# Fitting an antibody to a polymorphic toxin immunity protein

How does a binder grip a surface where acidic and basic side chains lie among oily phenylalanine rings? That is the problem posed by immunity protein 50 of a polymorphic toxin system from the Rhizobium/Agrobacterium group. Every structure and binding outcome here comes from computation rather than experiment.

Target: MVIDNFDDLPLAKCWEYRFVEELVVKRISPVGFLDIKMVLTKQVPASSERITVHFDQCVEFRPDRMFILSGLDLQIEPKRSAFFEEVRFRIFDRENDAFEFLCGGFIFEIANVP

Starting antibody Fv: VH: EVQLEQSGAELMKPGASVKISCKATGYTFTDSDMEWIKQRPGHSLEWIGEIDPRNGATYYNEKVKGKVTFTADASSNTAYMQLSSLTSEDSAVYYCARDKGGIAYWGQGTTLTVSS VL: DIELTQSPATLSVTPGDSVSLSCRASQSVQNYLHWYQQKSHESPRLLIKYANDLESGIPSRFSGSGSGTDFTLSINSVETEDFGVYFCQQSGSALVTFGGGTKLDIK

This is the structural model for those sequences.
Amino acid sequence: MVIDNFDDLPLAKCWEYRFVEELVVKRISPVGFLDIKMVLTKQVPASSERITVHFDQCVEFRPDRMFILSGLDLQIEPKRSAFFEEVRFRIFDRENDAFEFLCGGFIFEIANVP
Amino acid sequence: EVQLEQSGAELMKPGASVKISCKATGYTFTDSDMEWIKQRPGHSLEWIGEIDPRNGATYYNEKVKGKVTFTADASSNTAYMQLSSLTSEDSAVYYCARDKGGIAYWGQGTTLTVSS
Amino acid sequence: DIELTQSPATLSVTPGDSVSLSCRASQSVQNYLHWYQQKSHESPRLLIKYANDLESGIPSRFSGSGSGTDFTLSINSVETEDFGVYFCQQSGSALVTFGGGTKLDIK
């Protein structure tokens, strides 16, 4: 099941996945757009229950807020920018303010270990 | 320690223009969007729009398109809202406010009175 | 535009009463719903962010609940300083809107 829109976001149940296993930030253009991947788990150490989210066309990534070693509360809030017409969302951690950035879209996928 | 200090009350005639200032202290001015909000006497709050002080990008409520212009000056930590072609419907208190995970910090408000 | 309907418009209570204020959104805002208090001649004050997250410095007698379209602000044992107007605000869309307000009045 692919979850890639705001109306279906609750189906991801991302509030159950509070721990970051992997964070990847990749530059995809010379003008500063980023792709960001997060792999989230329900517990530490990592469990078979994972969710992966990919954020595309990301800007204004704030690395000084990268204190993601604590539990988090991932939020995806609608946002527009006249400067970055691709932007549709603001991504942040409600619990610890561990990160914040803007992005154009997101795609959730569920990874299981058999 | 976060403070938003707005310019003083304005008494204006119809057809004029006015520029309201909002000086920010106690935080890094470019870290947050600046919101502008209108409140007519006895009415609820009406969101006018926002400016990203990092790059000057603005997003306006469609209902005020052409009425309002936002600017920001990072060197003075000051945001501005200009209203043009004033009518009596522009009489209100205008707030600047900082949106950082909720609108926790508000200016004191600037009362604009437009009368003939 | 997402319309926020607050009810009741006015609520008259005695200090010590517990009250609940309603905010209903015309479409889902998920948890992107915030509550403010405004006293006469003052700027609004943020009470609750993201439906249920109490803002730092706000007394614990205030609480928020709900998600999607139906939200409640609760005040347990109202104090005299709590009288004023309460607004909800949504950020579940890029176009921010406020509710019409509920006036909390002394009986």

H: and L: mark the antibody's heavy and light chains, each numbered sequentially; unprefixed residues belong to the target. Each step is compared with the parent, the best design so far.

## Step 1

Problem: H:Gly101 grazes Arg90, and L:Tyr50 rests against Phe92 and Arg94. What do H:G101R and L:Y50E do?

Solution: Predicted affinity falls sharply, and the parent stays. No reliable pose emerges. Trading a ring for a carboxylate beside Phe92 may cost packing, but neither mutation is tested alone.

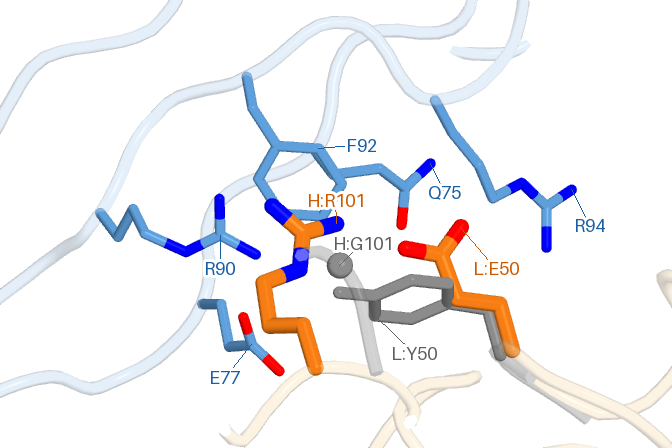
L:Y50E and H:G101R on the parent's pose near Arg90, Phe92 and Arg94, with old side chains gray, new ones orange and target residues blue. Dashes in these pictures mark polar contacts in a single prediction; the discussion ignores those that don't recur across predictions.

## Step 2

Problem: L:Y50I replaces the ring on Phe92 and Arg94, and L:A94R replaces a methyl touching Arg80. How does the pair rank?

Solution: It ranks far worse and is dropped, its placement uncertain. Branched isoleucine may not substitute for a flat ring, and Arg80 may repel the new arginine.

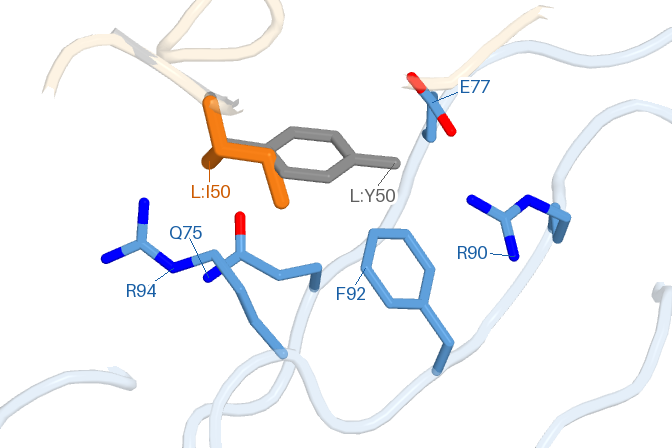
L:Y50I on the parent's pose, beside Phe92 and Arg94.

## Step 3

Problem: L:Tyr32 touches Phe6, Ile76 and Glu77 and hydrogen-bonds to the Ile76 backbone; L:Tyr50 covers Phe92 and Arg94. What follows L:Y32E with L:Y50G?

Solution: Computed binding goes down steeply, so the parent stands. The complex cannot be modelled confidently, plausibly because two broad packing surfaces vanish together.

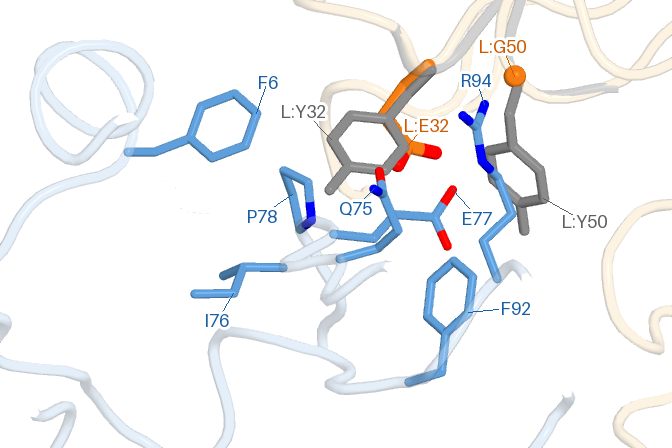
L:Y32E and L:Y50G on the parent's pose, with Phe6, Ile76, Glu77 and Phe92.

## Step 4

Problem: H:A57G removes a methyl touching Ala82 and Phe83, while L:Y50F removes the hydroxyl from the ring on Phe92 and Arg94. What happens?

Solution: The design ranks better, and both mutations carry forward. L:Phe50 keeps the packing and makes a backbone hydrogen bond to Arg94, while H:Gly57 only brushes Phe83. L:Tyr32 gains a hydrogen bond to Gln75. The hydroxyl appears dispensable here, though either mutation could explain the gain.

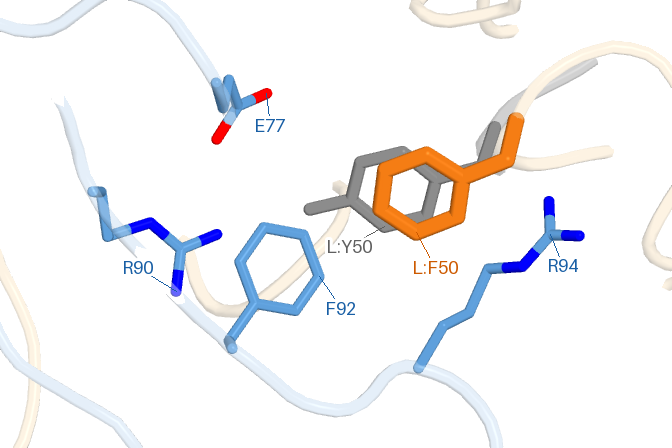
L:Y50F among Glu77, Arg90, Phe92 and Arg94.

## Step 5

Problem: H:Asp33 pairs with Lys79, L:Phe50 meets Phe92 and Arg94, L:Ser91 hydrogen-bonds to Glu77, and L:Val96 has no lasting contact. How do H:D33E, L:F50Y, L:S91T and L:V96I fare?

Solution: The modelled interaction gets stronger, and all four join the parent. The restored hydroxyl reaches Glu77 and Arg90. H:Glu33 and L:Thr91 keep their predecessors' partners, and L:Ile96 stays off the target. The new hydrogen bonds may help, as may the loss of like-charge encounters between H:Asp52 and Glu60 and between H:Arg54 and Arg62.

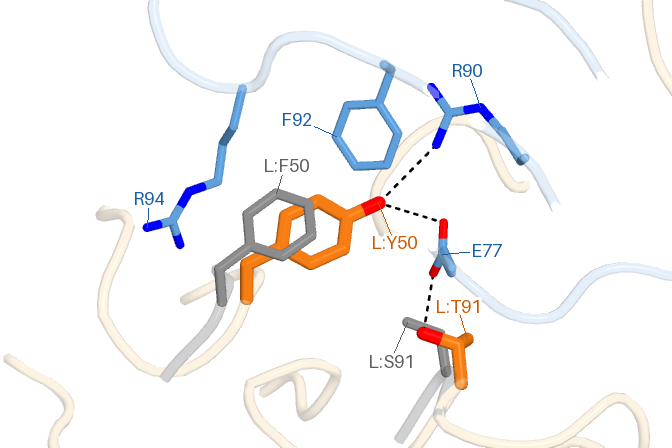
L:F50Y and L:S91T with Glu77, Arg90, Phe92 and Arg94.

## Step 6

Problem: L:Asn31 hydrogen-bonds to Gln75, and L:Tyr32 lies across Phe6, Ile76, Glu77 and Pro78. What comes of L:N31R and L:Y32E?

Solution: Predicted affinity falls a long way, and neither is kept. L:Arg31 gains a salt bridge to Asp73 but sits near Arg94. L:Glu32 loses Phe6 and the Ile76 backbone bond while crowding Glu77. Repulsion and lost packing probably outweigh the new bridge.

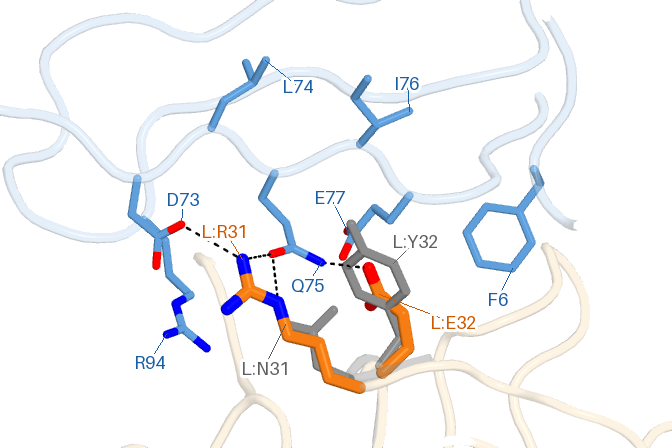
L:Y32E and L:N31R near Phe6, Asp73, Glu77 and Arg94.

## Step 7

Problem: L:Y32S replaces the ring spanning Phe6 and Ile76 through Pro78; L:Y50R replaces the one contacting Glu77, Arg90, Phe92 and Arg94. What is the result?

Solution: The variant ranks far worse and is set aside without a dependable pose. Serine is probably too small, and arginine may be unwelcome beside two target arginines.

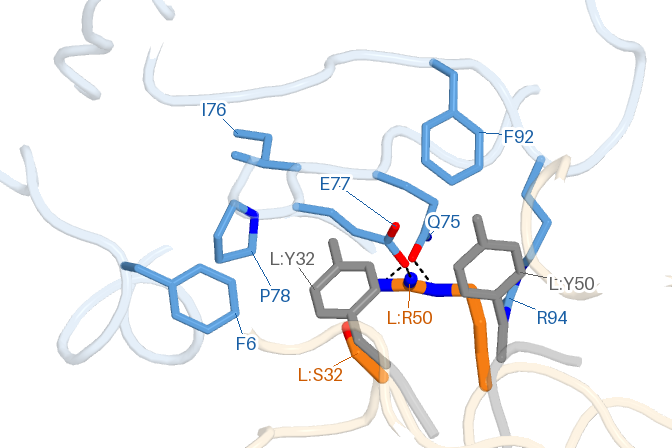
L:Y50R and L:Y32S with Phe6, Glu77, Phe92 and Arg94.

## Step 8

Problem: H:Asp31 hardly reaches Arg62, and L:Gly92 skims Phe6 and Pro78. What do H:D31V and L:G92P do?

Solution: Computed binding goes far down, leaving the parent in place. No trustworthy pose results, and the faint original contacts do not explain the loss. Proline may distort the light chain's third binding loop.

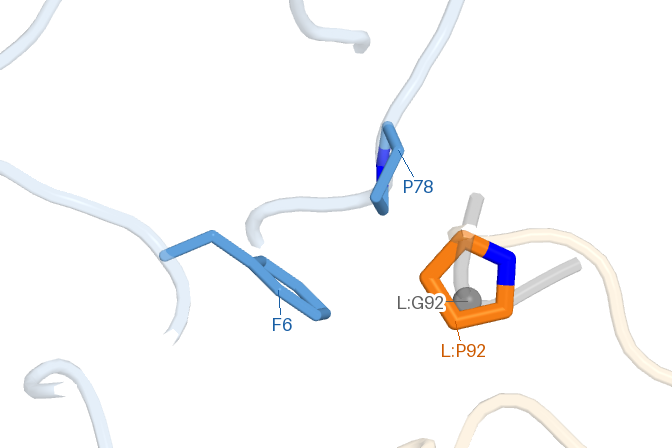
L:G92P on the parent's pose, beside Phe6 and Pro78.

## Step 9

Problem: H:D31K reverses a charge at the edge of Arg62, and L:Y50T shortens the side chain meeting Glu77, Arg90, Phe92 and Arg94. Where does the balance lie?

Solution: The modelled interaction gets weaker, so both are discarded. In a shifted pose, H:Lys31 bridges Asp64 and Asp97, but L:Thr50 makes only a hydrogen bond to Arg94. The new charge pairs apparently cannot repay the ring's loss.

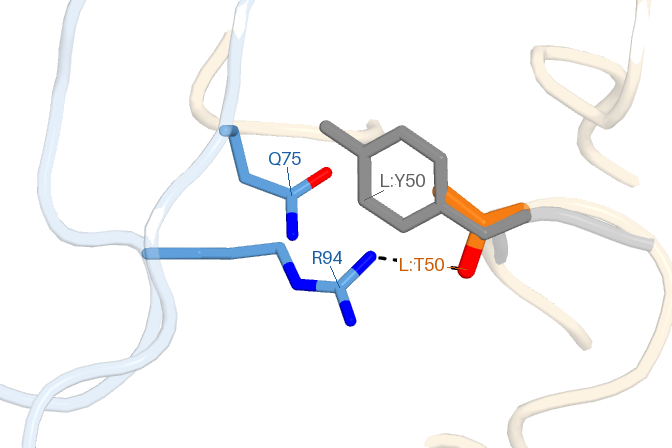
L:Y50T near Gln75 and Arg94, with the parent overlaid on the new pose.

## Step 10

Problem: H:Tyr59 packs against and hydrogen-bonds to Arg80. Only glancing contacts link H:Asp31 to Arg62, H:Asp52 to Ser81 through Phe83, and L:Asp53 to Arg94. How do H:D31G, H:D52S, H:Y59L and L:D53P rank?

Solution: They rank about level with the parent, which stays. H:Ser52 and H:Leu59 together line the loop from Arg80 to Phe83, while H:Gly31 and L:Pro53 contribute little contact. Added packing may offset losses, including the salt bridge from H:Glu33 to Lys79.

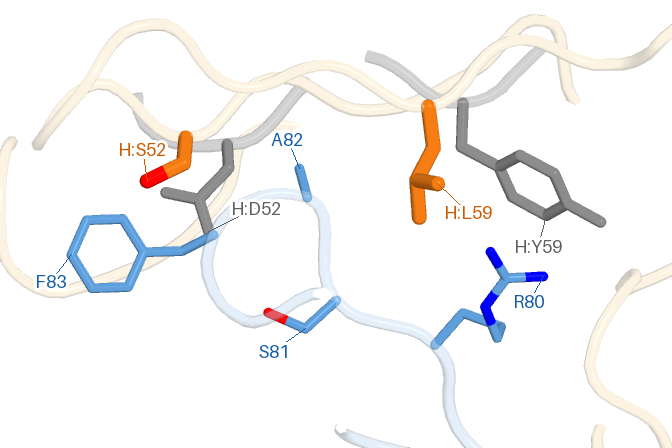
H:Y59L and H:D52S along Arg80, Ser81, Ala82 and Phe83.

## Step 11

Problem: H:Asp52 skirts Ser81 through Phe83, and L:Gln30 bonds to the Phe6 backbone beside Leu9 and Pro10. L:Tyr50 covers Glu77, Phe92 and Arg94, and L:Ala94 touches Arg80. What follows H:D52K, L:Q30I, L:Y50H and L:A94V?

Solution: Predicted affinity falls heavily, and none carries forward. Without a credible pose, the cause is uncertain. Isoleucine lacks glutamine's hydrogen-bonding amide, and histidine may be too small and polar to replace tyrosine.

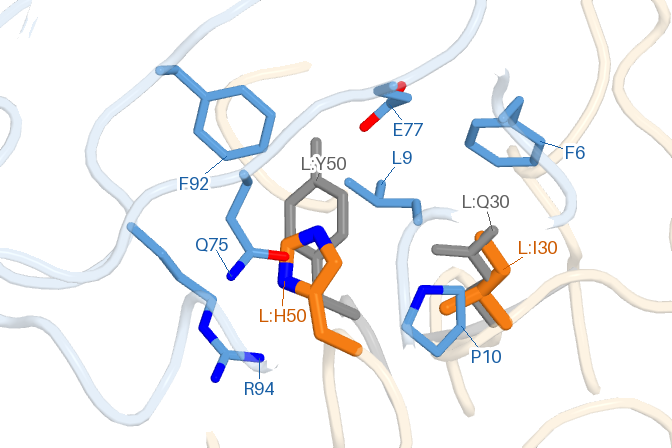
L:Y50H and L:Q30I with Phe6, Pro10, Phe92 and Arg94.

## Step 12

Problem: H:Arg54 pairs with Glu60 and, like H:Asn55, touches Phe83. H:Lys100 pairs with Glu100 near Arg62, and L:Tyr32 spans Phe6 and Ile76 through Pro78. How do H:R54K, H:N55D, H:K100Y and L:Y32L fare?

Solution: This combination ranks worse and is dropped. H:Lys54 retains Glu60 and H:Asp55 retains Phe83, but H:Tyr100 trades the salt bridge for packing against Glu77 and Lys79. L:Leu32 still touches Phe6 but loses the Ile76 backbone bond. Either lost polar contact could matter.

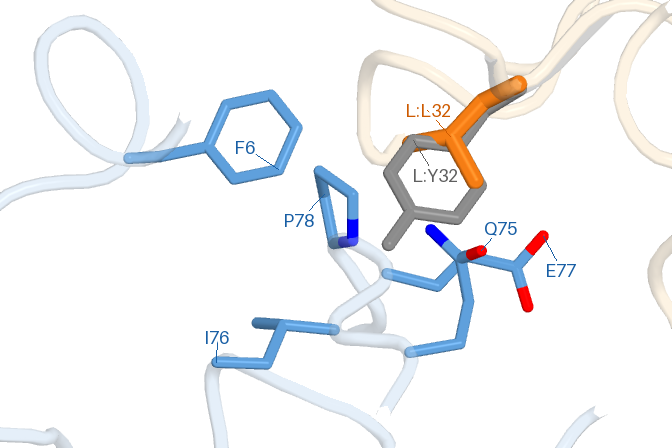
L:Y32L beside Phe6, Gln75, Ile76 and Glu77.

## Step 13

Problem: H:Gly101 scarcely meets Arg90, and L:Ala94 leans on Arg80. What do H:G101R and L:A94L do?

Solution: Computed binding goes up, making this the parent. H:Arg101 lies against Arg90 and Phe92 and forms salt bridges with Asp97 and Glu100. L:Leu94 reaches Pro78, Lys79, Arg80 and Arg88. Both plausibly fill unused space, although L:Tyr50 loses its bond to Arg90. This casts suspicion on L:Y50E in step 1, though the parents differ.

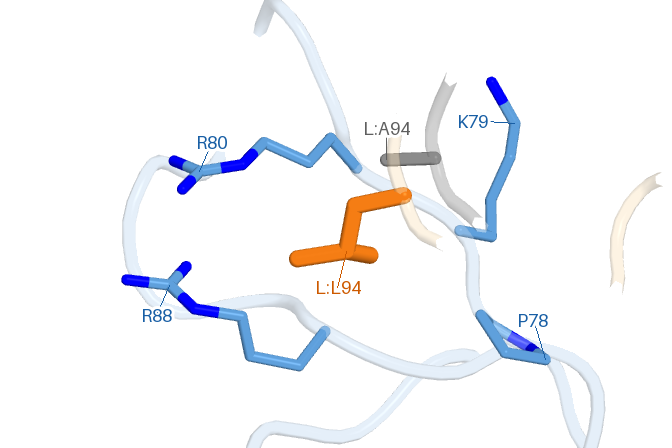
L:A94L among Pro78, Lys79, Arg80 and Arg88.

## Step 14

Problem: H:Tyr59 holds Arg80, while H:Arg101 contacts Arg90, Phe92, Asp97 and Glu100. What comes of H:Y59M and H:R101Y?

Solution: The modelled interaction gets weaker, and the parent remains. H:Met59 touches Arg80 and Ser81 without a hydrogen bond. H:Tyr101 hydrogen-bonds to Glu100 but cannot form salt bridges, and the bridge from H:Asp99 to Arg90 also disappears. Lost charge pairing is a likely cause.

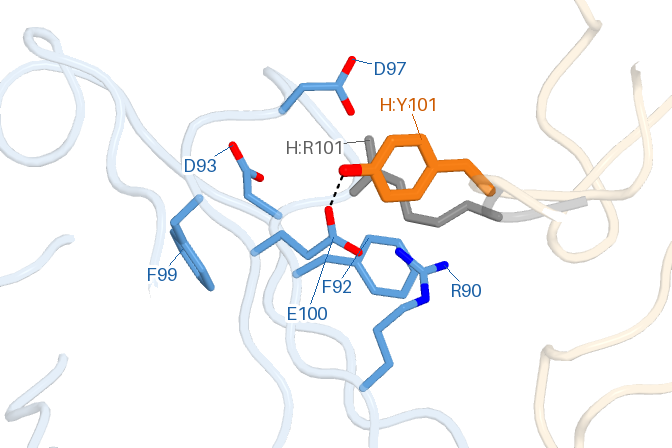
H:R101Y near Arg90, Phe92, Asp97 and Glu100.

## Step 15

Problem: H:Glu35 grazes Lys79, and H:Asp52 touches Ala82 and Phe83. L:Gln30 hydrogen-bonds to the Phe6 backbone, and L:Asn52 to Arg94. How do H:E35R, H:D52F, L:Q30I and L:N52L rank?

Solution: They rank far worse and are rejected, with no convincing pose. Removing two hydrogen-bonding amides may hurt, as may placing arginine near Lys79.

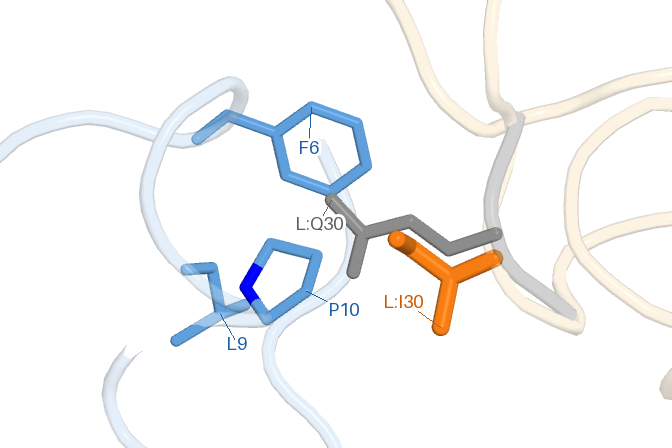
L:Q30I on the parent's pose, with Phe6, Leu9 and Pro10.

## What this target wants

The best design comes from step 13 and ranks far better than the start. It carries H:D33E, H:A57G, H:G101R, L:S91T, L:A94L and L:V96I.

Final design: VH: EVQLEQSGAELMKPGASVKISCKATGYTFTDSEMEWIKQRPGHSLEWIGEIDPRNGGTYYNEKVKGKVTFTADASSNTAYMQLSSLTSEDSAVYYCARDKRGIAYWGQGTTLTVSS VL: DIELTQSPATLSVTPGDSVSLSCRASQSVQNYLHWYQQKSHESPRLLIKYANDLESGIPSRFSGSGSGTDFTLSINSVETEDFGVYFCQQTGSLLITFGGGTKLDIK

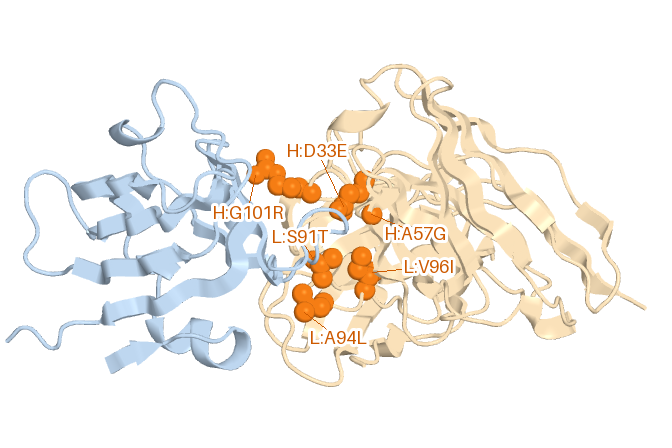
The final complex, with the target pale blue, the binder pale orange and side chains differing from the start as orange spheres.

The predictions favor two aromatic anchors: L:Tyr32 against Phe6 and the Ile76 backbone, and tyrosine or phenylalanine at L:50 against Phe92 and Arg94. Around them, they favor hydrogen-bonding side chains at L:30, L:91 and H:59, and leucine at L:94 along Pro78 through Arg80. The heavy chain supplies complementary charges: H:Glu33 and H:Glu50 for Lys79, H:Arg54 for Glu60, H:Asp99 for Arg90, and H:Arg101 for Asp97 and Glu100.

Because mutations always arrive in groups, each preference is an inference. With that caution, the predictions argue against giving up either anchor ring, putting proline at L:92, or adding a like charge beside Glu77 or Arg80.